# A minibinder against the helix and strand surface of a DrsE family protein

A methionine projecting from a helix marked the center of the binding site on the target, a DrsE family protein from Verrucomicrobiota. Both helices of a 70-residue minibinder closed around it. All structures and binding outcomes described here were computed from modeled complexes, and none was measured.

Target sequence: MQSVLIVITQGKEAFQRVHSLFHMSQVLAQQEETQVELLFLGPGVEWLRSNQRSSPLVAESLDQLRRTGIDIVACEVSLEAFGVEENKMLPARKVKGAVEMRKLIGQGFTVLSF

Starting binder: SEELVSLAINVLVALFQIFMKILDEVEKAAGFSEDNPEGIRKYQEVEKVLLGILEGVRRYFSEARRRERQ

Co-folded model of the target and the binder:
Amino acid sequence: MQSVLIVITQGKEAFQRVHSLFHMSQVLAQQEETQVELLFLGPGVEWLRSNQRSSPLVAESLDQLRRTGIDIVACEVSLEAFGVEENKMLPARKVKGAVEMRKLIGQGFTVLSF
Amino acid sequence: SEELVSLAINVLVALFQIFMKILDEVEKAAGFSEDNPEGIRKYQEVEKVLLGILEGVRRYFSEARRRERQ
Repeated sequence: MQSVLIVITQGKEAFQRVHSLFHMSQVLAQQEETQVELLFLGPGVEWLRSNQRSSPLVAESLDQLRRTGIDIVACEVSLEAFGVEENKMLPARKVKGAVEMRKLIGQGFTVLSF
Repeated sequence: SEELVSLAINVLVALFQIFMKILDEVEKAAGFSEDNPEGIRKYQEVEKVLLGILEGVRRYFSEARRRERQ
């Protein structure tokens, strides 16, 4: 089993880049014996707002990622810092970002940060 | 073998990073306006090619792994 953590730190000002990251992550997750987790951290949590013009498109992209087996995760501290409220947030598993990264690194995850 | 599995993911991860670097340079060359439809189209054309290559390499390793198991 090979395991990859993809950390998204750029907000919606980098829409094309993050959209490309989503697509390439899907290709990676289709590889046999490969596990992928996507973590929204820092400004990256802005992608999870549910009340933006782009939100329906982002929601569909996240659903496609989940369908390939990718776990969608967000940093609690980042969500609070950027004011992403629970009732205005696209679905994601909330974690303490630093704790999650430390855990996954200890489990042998390859980490890619963007 | 475990060597083939490890090689496959290492190659795919490396290509992922290289292709994102290429797309960063394409974005830089096209300008930084989200209202630039020609620049965005060029970016998406390059993205489509790179995604196709990444998928092709993934399929190559998936097929090689399957043959090794037989």

The binder's first helix met this methionine, M24, through F16, F19 and M20, and reached the target's strands at V4, L112 and F114. Its second helix laid L51 and L54 against the same methionine, with polar contacts on either side. Each mutant was built on and compared with the current lead, the best design to that point.

## The target helix and its polar ends

The binder substitutions Y43M, Q44R, L51P and E55P together greatly diminished predicted affinity, and no reliable complex emerged. Y43 had hydrogen-bonded to target S20 and the Q16 backbone, L51 had covered target H23 and M24, and Q44 and E55 had been peripheral. Methionine lacks the tyrosine hydroxyl, and the prolines probably disrupted the second helix.

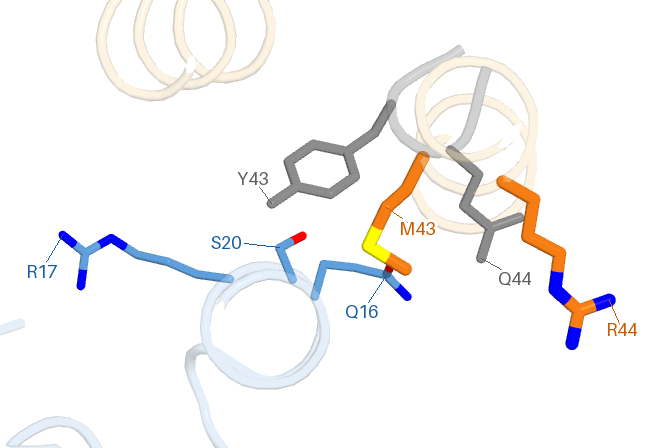
Y43M and Q44R laid onto the earlier pose near target Q16, R17 and S20, with old side chains gray, new ones orange and target residues blue. Each close-up shows one of several predicted models, with close polar atoms joined by dashes; only those that persist from model to model count as bonds in the text.

Calculations indicated that L12Y disfavored complex formation. The leucine, in the first helix, had rested against target L28 and Q31, whereas tyrosine kept only L28. Binder R65 gained a salt bridge to target E32, but I9 lost target L28 and M20 lost target S20, suggesting that the larger ring shifted the helix.

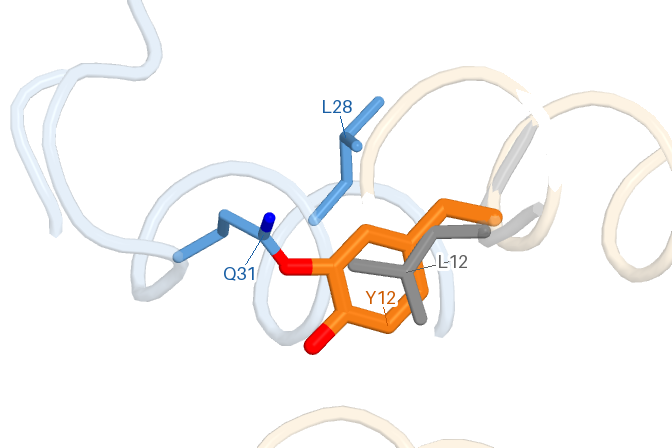
L12Y beside target L28 and Q31.

A8S, L51V, L54T and E55L, when placed in the current lead, shifted predicted binding sharply for the worse. The mutant had no dependable placement. A8 and E55 had only grazed the target, but L51 and L54 had covered its H23, M24 and V27. Valine and threonine are shorter and less suited to helices than leucine, which may have undermined that patch.

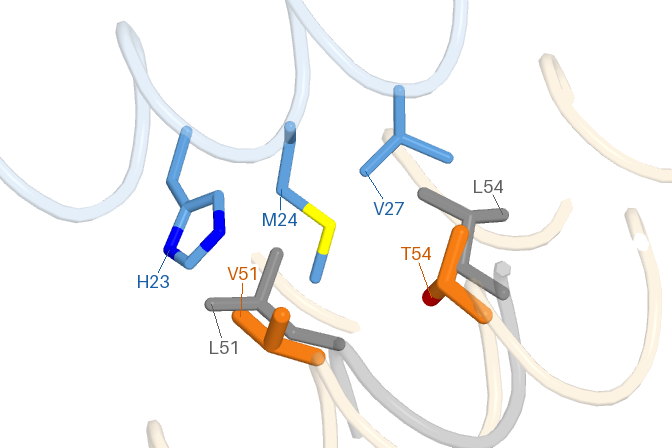
L51V and L54T with target H23, M24 and V27.

Edited by E27L, R58L, R65E and R69Y, the binder was expected to bind far less strongly, and its position became uncertain. E27 and R69 had been marginal, while R58 had lain along target V27, Q30 and Q31 and R65 had formed a salt bridge with target E33. Removing the arginines and adding a glutamate plausibly turned attraction to this acidic loop into repulsion.

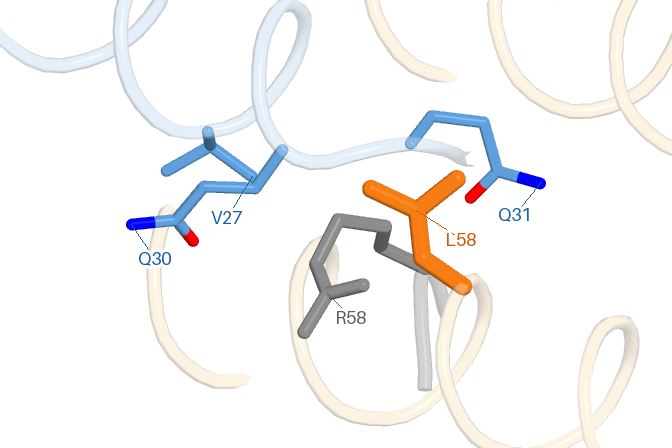
R58L superimposed on the earlier pose, with target V27, Q30 and Q31.

## Between the target's helix and strands

Grafting F16Y and L51D onto the current lead greatly loosened its modeled grip, leaving no credible bound arrangement. F16 had occupied a hydrophobic pocket lined by target I6, L21, M24, L28, L112 and F114, and L51 had met target H23 and M24. Burying a hydroxyl or a carboxylate strips it of water, so either substitution could have been costly.

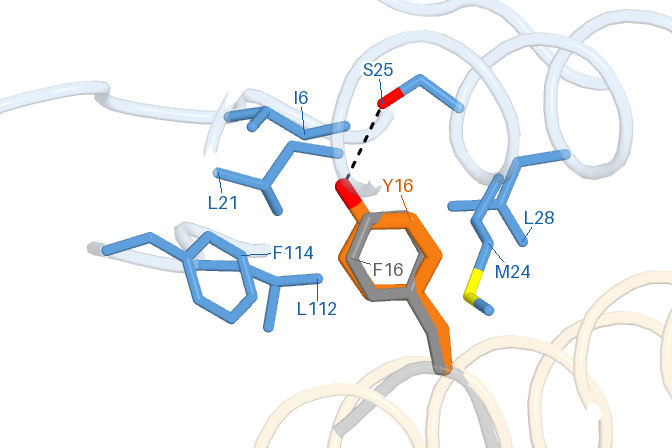
F16Y among target I6, L21, M24, L28, L112 and F114.

The mutant carrying M20F, E47K, L50H and F61V was predicted to come out far behind the current lead, and could not be placed reliably. Binder M20 had fitted among target R17, S20, L21, M24 and F114, and E47 had hydrogen-bonded to target S20. L50 and F61 had made little contact. A rigid ring may have fitted poorly, and lysine could not accept a hydrogen bond as glutamate can.

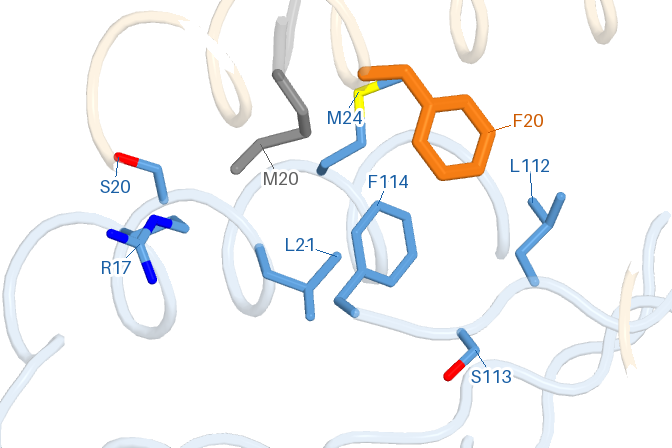
M20F among target R17, S20, L21, M24 and F114.

Predicted affinity improved with I9V, which became the current lead. Isoleucine had contacted target Q2, V4, L28 and T34. Valine, one carbon smaller, kept Q2 and T34, and binder F16 also lost its contact with target L28. The smaller residue may have let the first helix sit more comfortably, but the contacts alone did not explain the gain.

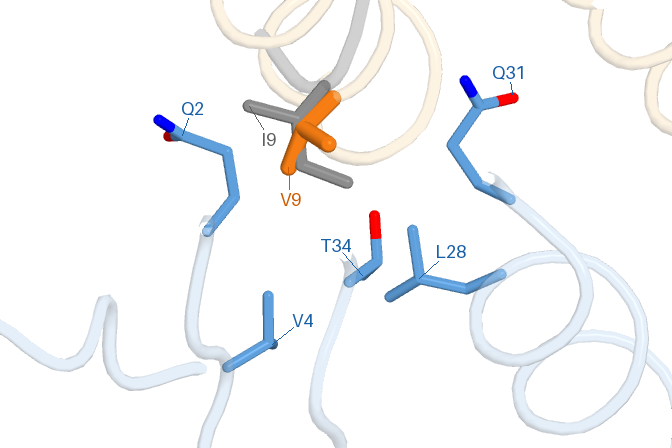
I9V with target Q2, V4, L28, Q31 and T34.

In the calculations, S6L, M20L, Y43N and L50M together strongly disfavored the complex. L6 settled against target Q2, L20 kept most of the methionine's partners, and M50 made no lasting contact. N43 still touched target Q16 but lost the tyrosine's hydrogen bonds. Binder F16 and Q17 also parted from target F114 and L112, respectively. These losses apparently outweighed gains that included a hydrogen bond from E47 to target H23.

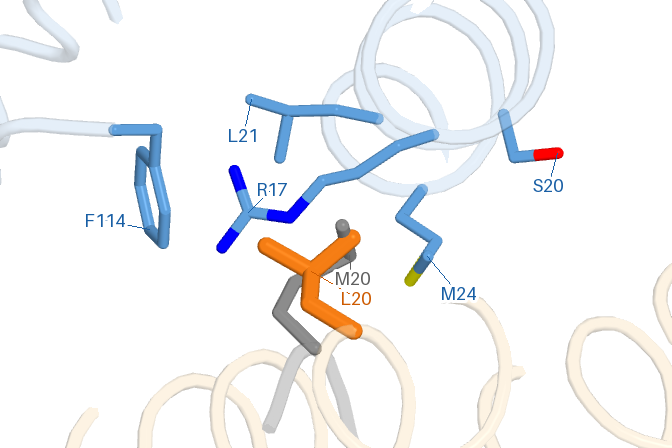
M20L with target R17, S20, L21, M24 and F114.

Placing V5R and S62A in the current lead shifted computed binding unfavorably. V5 had simply leaned on target E33, whereas arginine added a salt bridge to it and a hydrogen bond to target Q2. Binder E27 also paired with target R17. However, V9 lost target T34, and A62 gave up the serine's faint contact with target E32. Exposed polar pairs compete with water and may have offered little compensation.

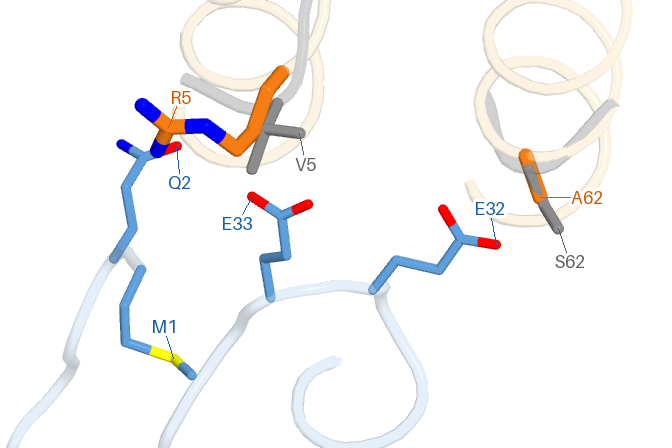
V5R and S62A near target M1, Q2, E32 and E33.

## Around target M24 and along the rim

With L54E alone, the binder was predicted to bind much less strongly, and no trustworthy complex was obtained. The leucine had lain against target M24 and V27. Neither nonpolar side chain can pair with a carboxylate, so the result pointed to a need for hydrophobic character at this point on the second helix.

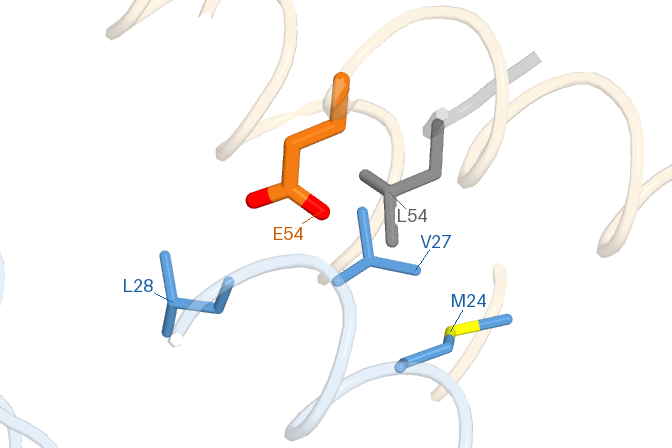
L54E laid onto the earlier pose beside target M24, V27 and L28.

Grafting on F16I and Q17R improved the modeled grip, and both were carried forward. Isoleucine touched target M24 and L28, giving up the phenylalanine's deeper reach toward I6, L21, L112 and F114. The new arginine kept the glutamine's contact with target L112 and added a hydrogen bond to the V111 backbone. Elsewhere, binder V13 reached target V4, and D24 and E27 engaged the target's own R17. The first helix may have seated better, although neither substitution was tried alone.

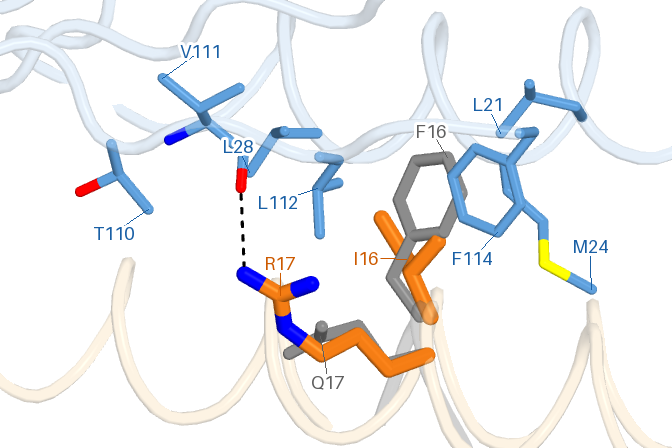
F16I and Q17R with target L21, M24, L28, V111, L112 and F114.

If tested, the combination of V9M, Y43S, R58V and R65W would be expected to fall far behind the current lead. M9 regained target V4 and L28, contacts that I9 had also made. S43 lost the tyrosine's hold on target Q16, R17 and S20, V58 retained only target V27, and W65 traded the salt bridge with target E33 for packing against E32. Weakening both polar ends probably cost more than the added packing returned.

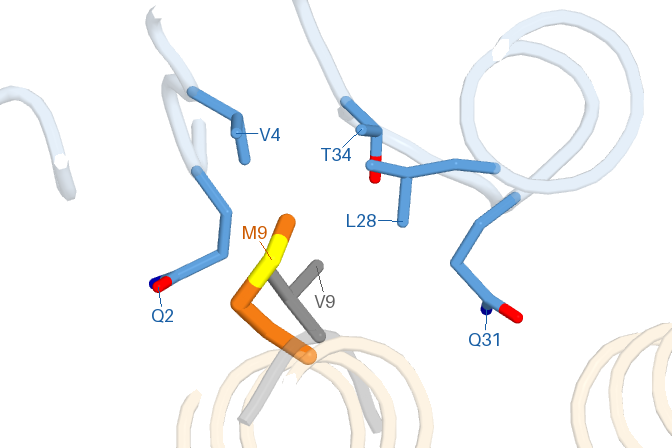
V9M with target Q2, V4, L28, Q31 and T34.

Computed affinity diminished greatly with E2L, I16Y, L54I and R58S. Y16 reached deep into the pocket and hydrogen-bonded to target S25 and the L21 backbone. L2 only brushed target E33, I54 kept the leucine's partners, and S58 replaced the arginine's broad packing with a hydrogen bond to target Q31. Meanwhile, binder V5, L12 and V13 lost target E33, L28 and V4, respectively. The ring may have displaced the first helix, though shortening residue 58 could also have contributed.

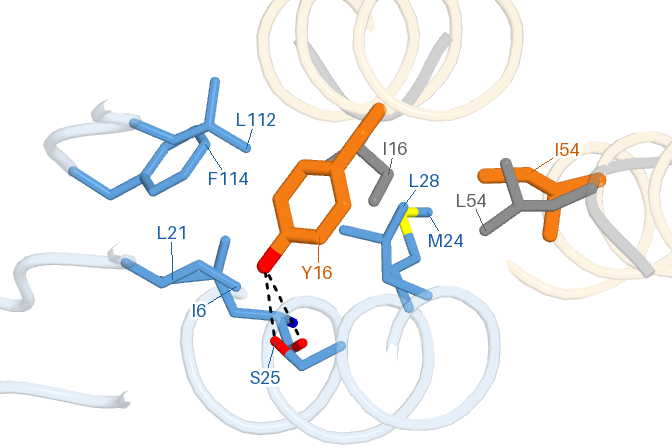
I16Y and L54I with target I6, L21, M24, S25, L28, L112 and F114.

Modeling indicated that L54R with R58K heavily disfavored complex formation, and it gave no well-defined binding mode. Lysine preserved the charge of R58, which had bordered target V27, Q30 and Q31. The likelier cause was arginine replacing the leucine against target M24 and V27, consistent with the response to the opposite charge in L54E.

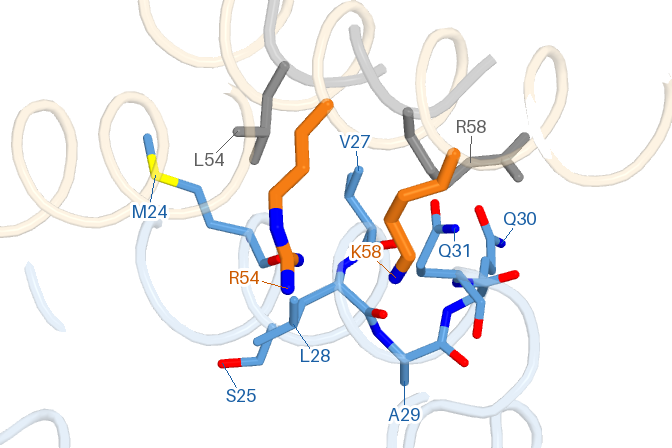
L54R and R58K superimposed on the earlier pose near target M24, V27, Q30 and Q31.

I16R and E55D, introduced together, moved predicted binding far in the unfavorable direction. The bound geometry was unresolved. Arginine presumably brought an unpaired charge to target M24 and L28, where isoleucine had rested. E55 had only skimmed target V27 and Q30, but aspartate favors helices less and may have added to the penalty.

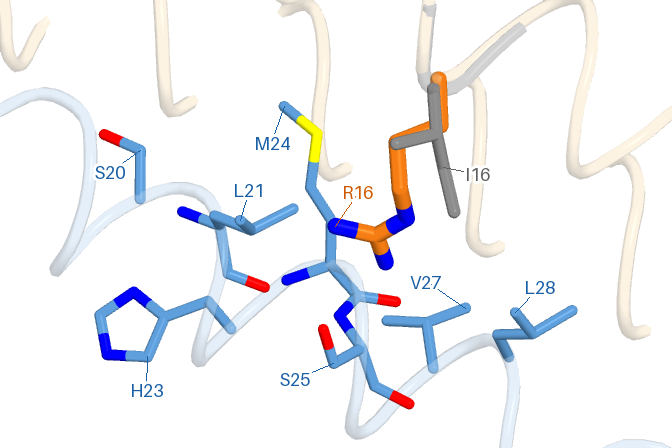
I16R laid onto the earlier pose near target L21, M24, S25 and L28.

Edited by S6R, R17Q, D24E and F32V, the binder was predicted to bind more strongly, and this mutant became the current lead. R6 lay against target Q2, which serine had scarcely reached. The restored Q17 kept target L112 but lost the bond to the V111 backbone. E24 touched target R17 without the aspartate's salt bridge, and V32, in the binder's loop, met target Q16 as phenylalanine had. These contacts did not clearly account for the gain, and no single substitution could be credited.

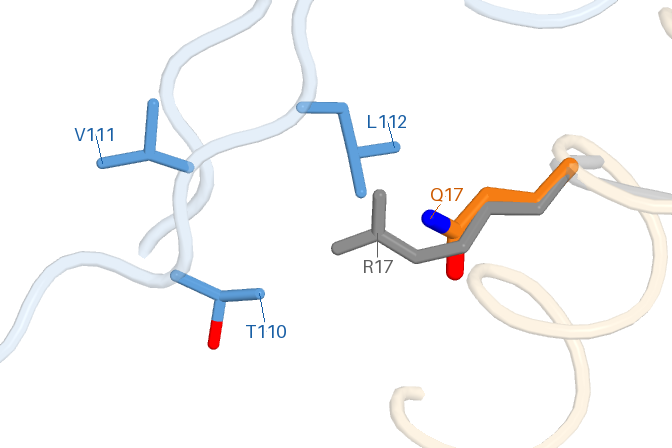
R17Q beside target T110, V111 and L112.

## The interface as a whole

This last mutant was the best overall, with predicted binding far better than that of the start. It differed from the starting binder by S6R, I9V, F16I, D24E and F32V.

Final binder: SEELVRLAVNVLVALIQIFMKILEEVEKAAGVSEDNPEGIRKYQEVEKVLLGILEGVRRYFSEARRRERQ

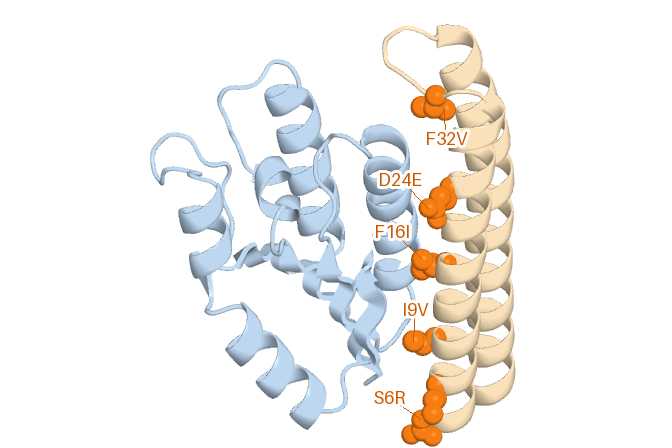
The whole final complex, with the target pale blue, the binder pale orange and side chains that differ from the start as orange spheres.

The predictions favored a hydrophobic center built largely from moderately sized side chains. On the binder's first helix, V9, L12, V13, I16, F19 and M20 covered target M24, L28 and the adjoining strands. On the second, L51 and L54 covered target H23, M24 and V27. Single substitutions supported valine over isoleucine at 9, leucine over tyrosine at 12, and leucine over glutamate at 54. The other preferences, including isoleucine at 16, were inferred from combined changes or persistent contacts.

Around that center, the favored design placed Y43 and E47 as hydrogen-bond partners for target S20, acidic E27 beside target R17, and the long, basic R58 and R65 toward target Q30 through E33. The predictions argued against charges at binder positions 16, 51 and 54, tyrosine at 12 or 16, prolines within the second helix, and removal of Y43 or R58. They favored a well-seated pair of helices with intact polar ends, and did not reliably reward deeper pocket filling or extra hydrogen bonds.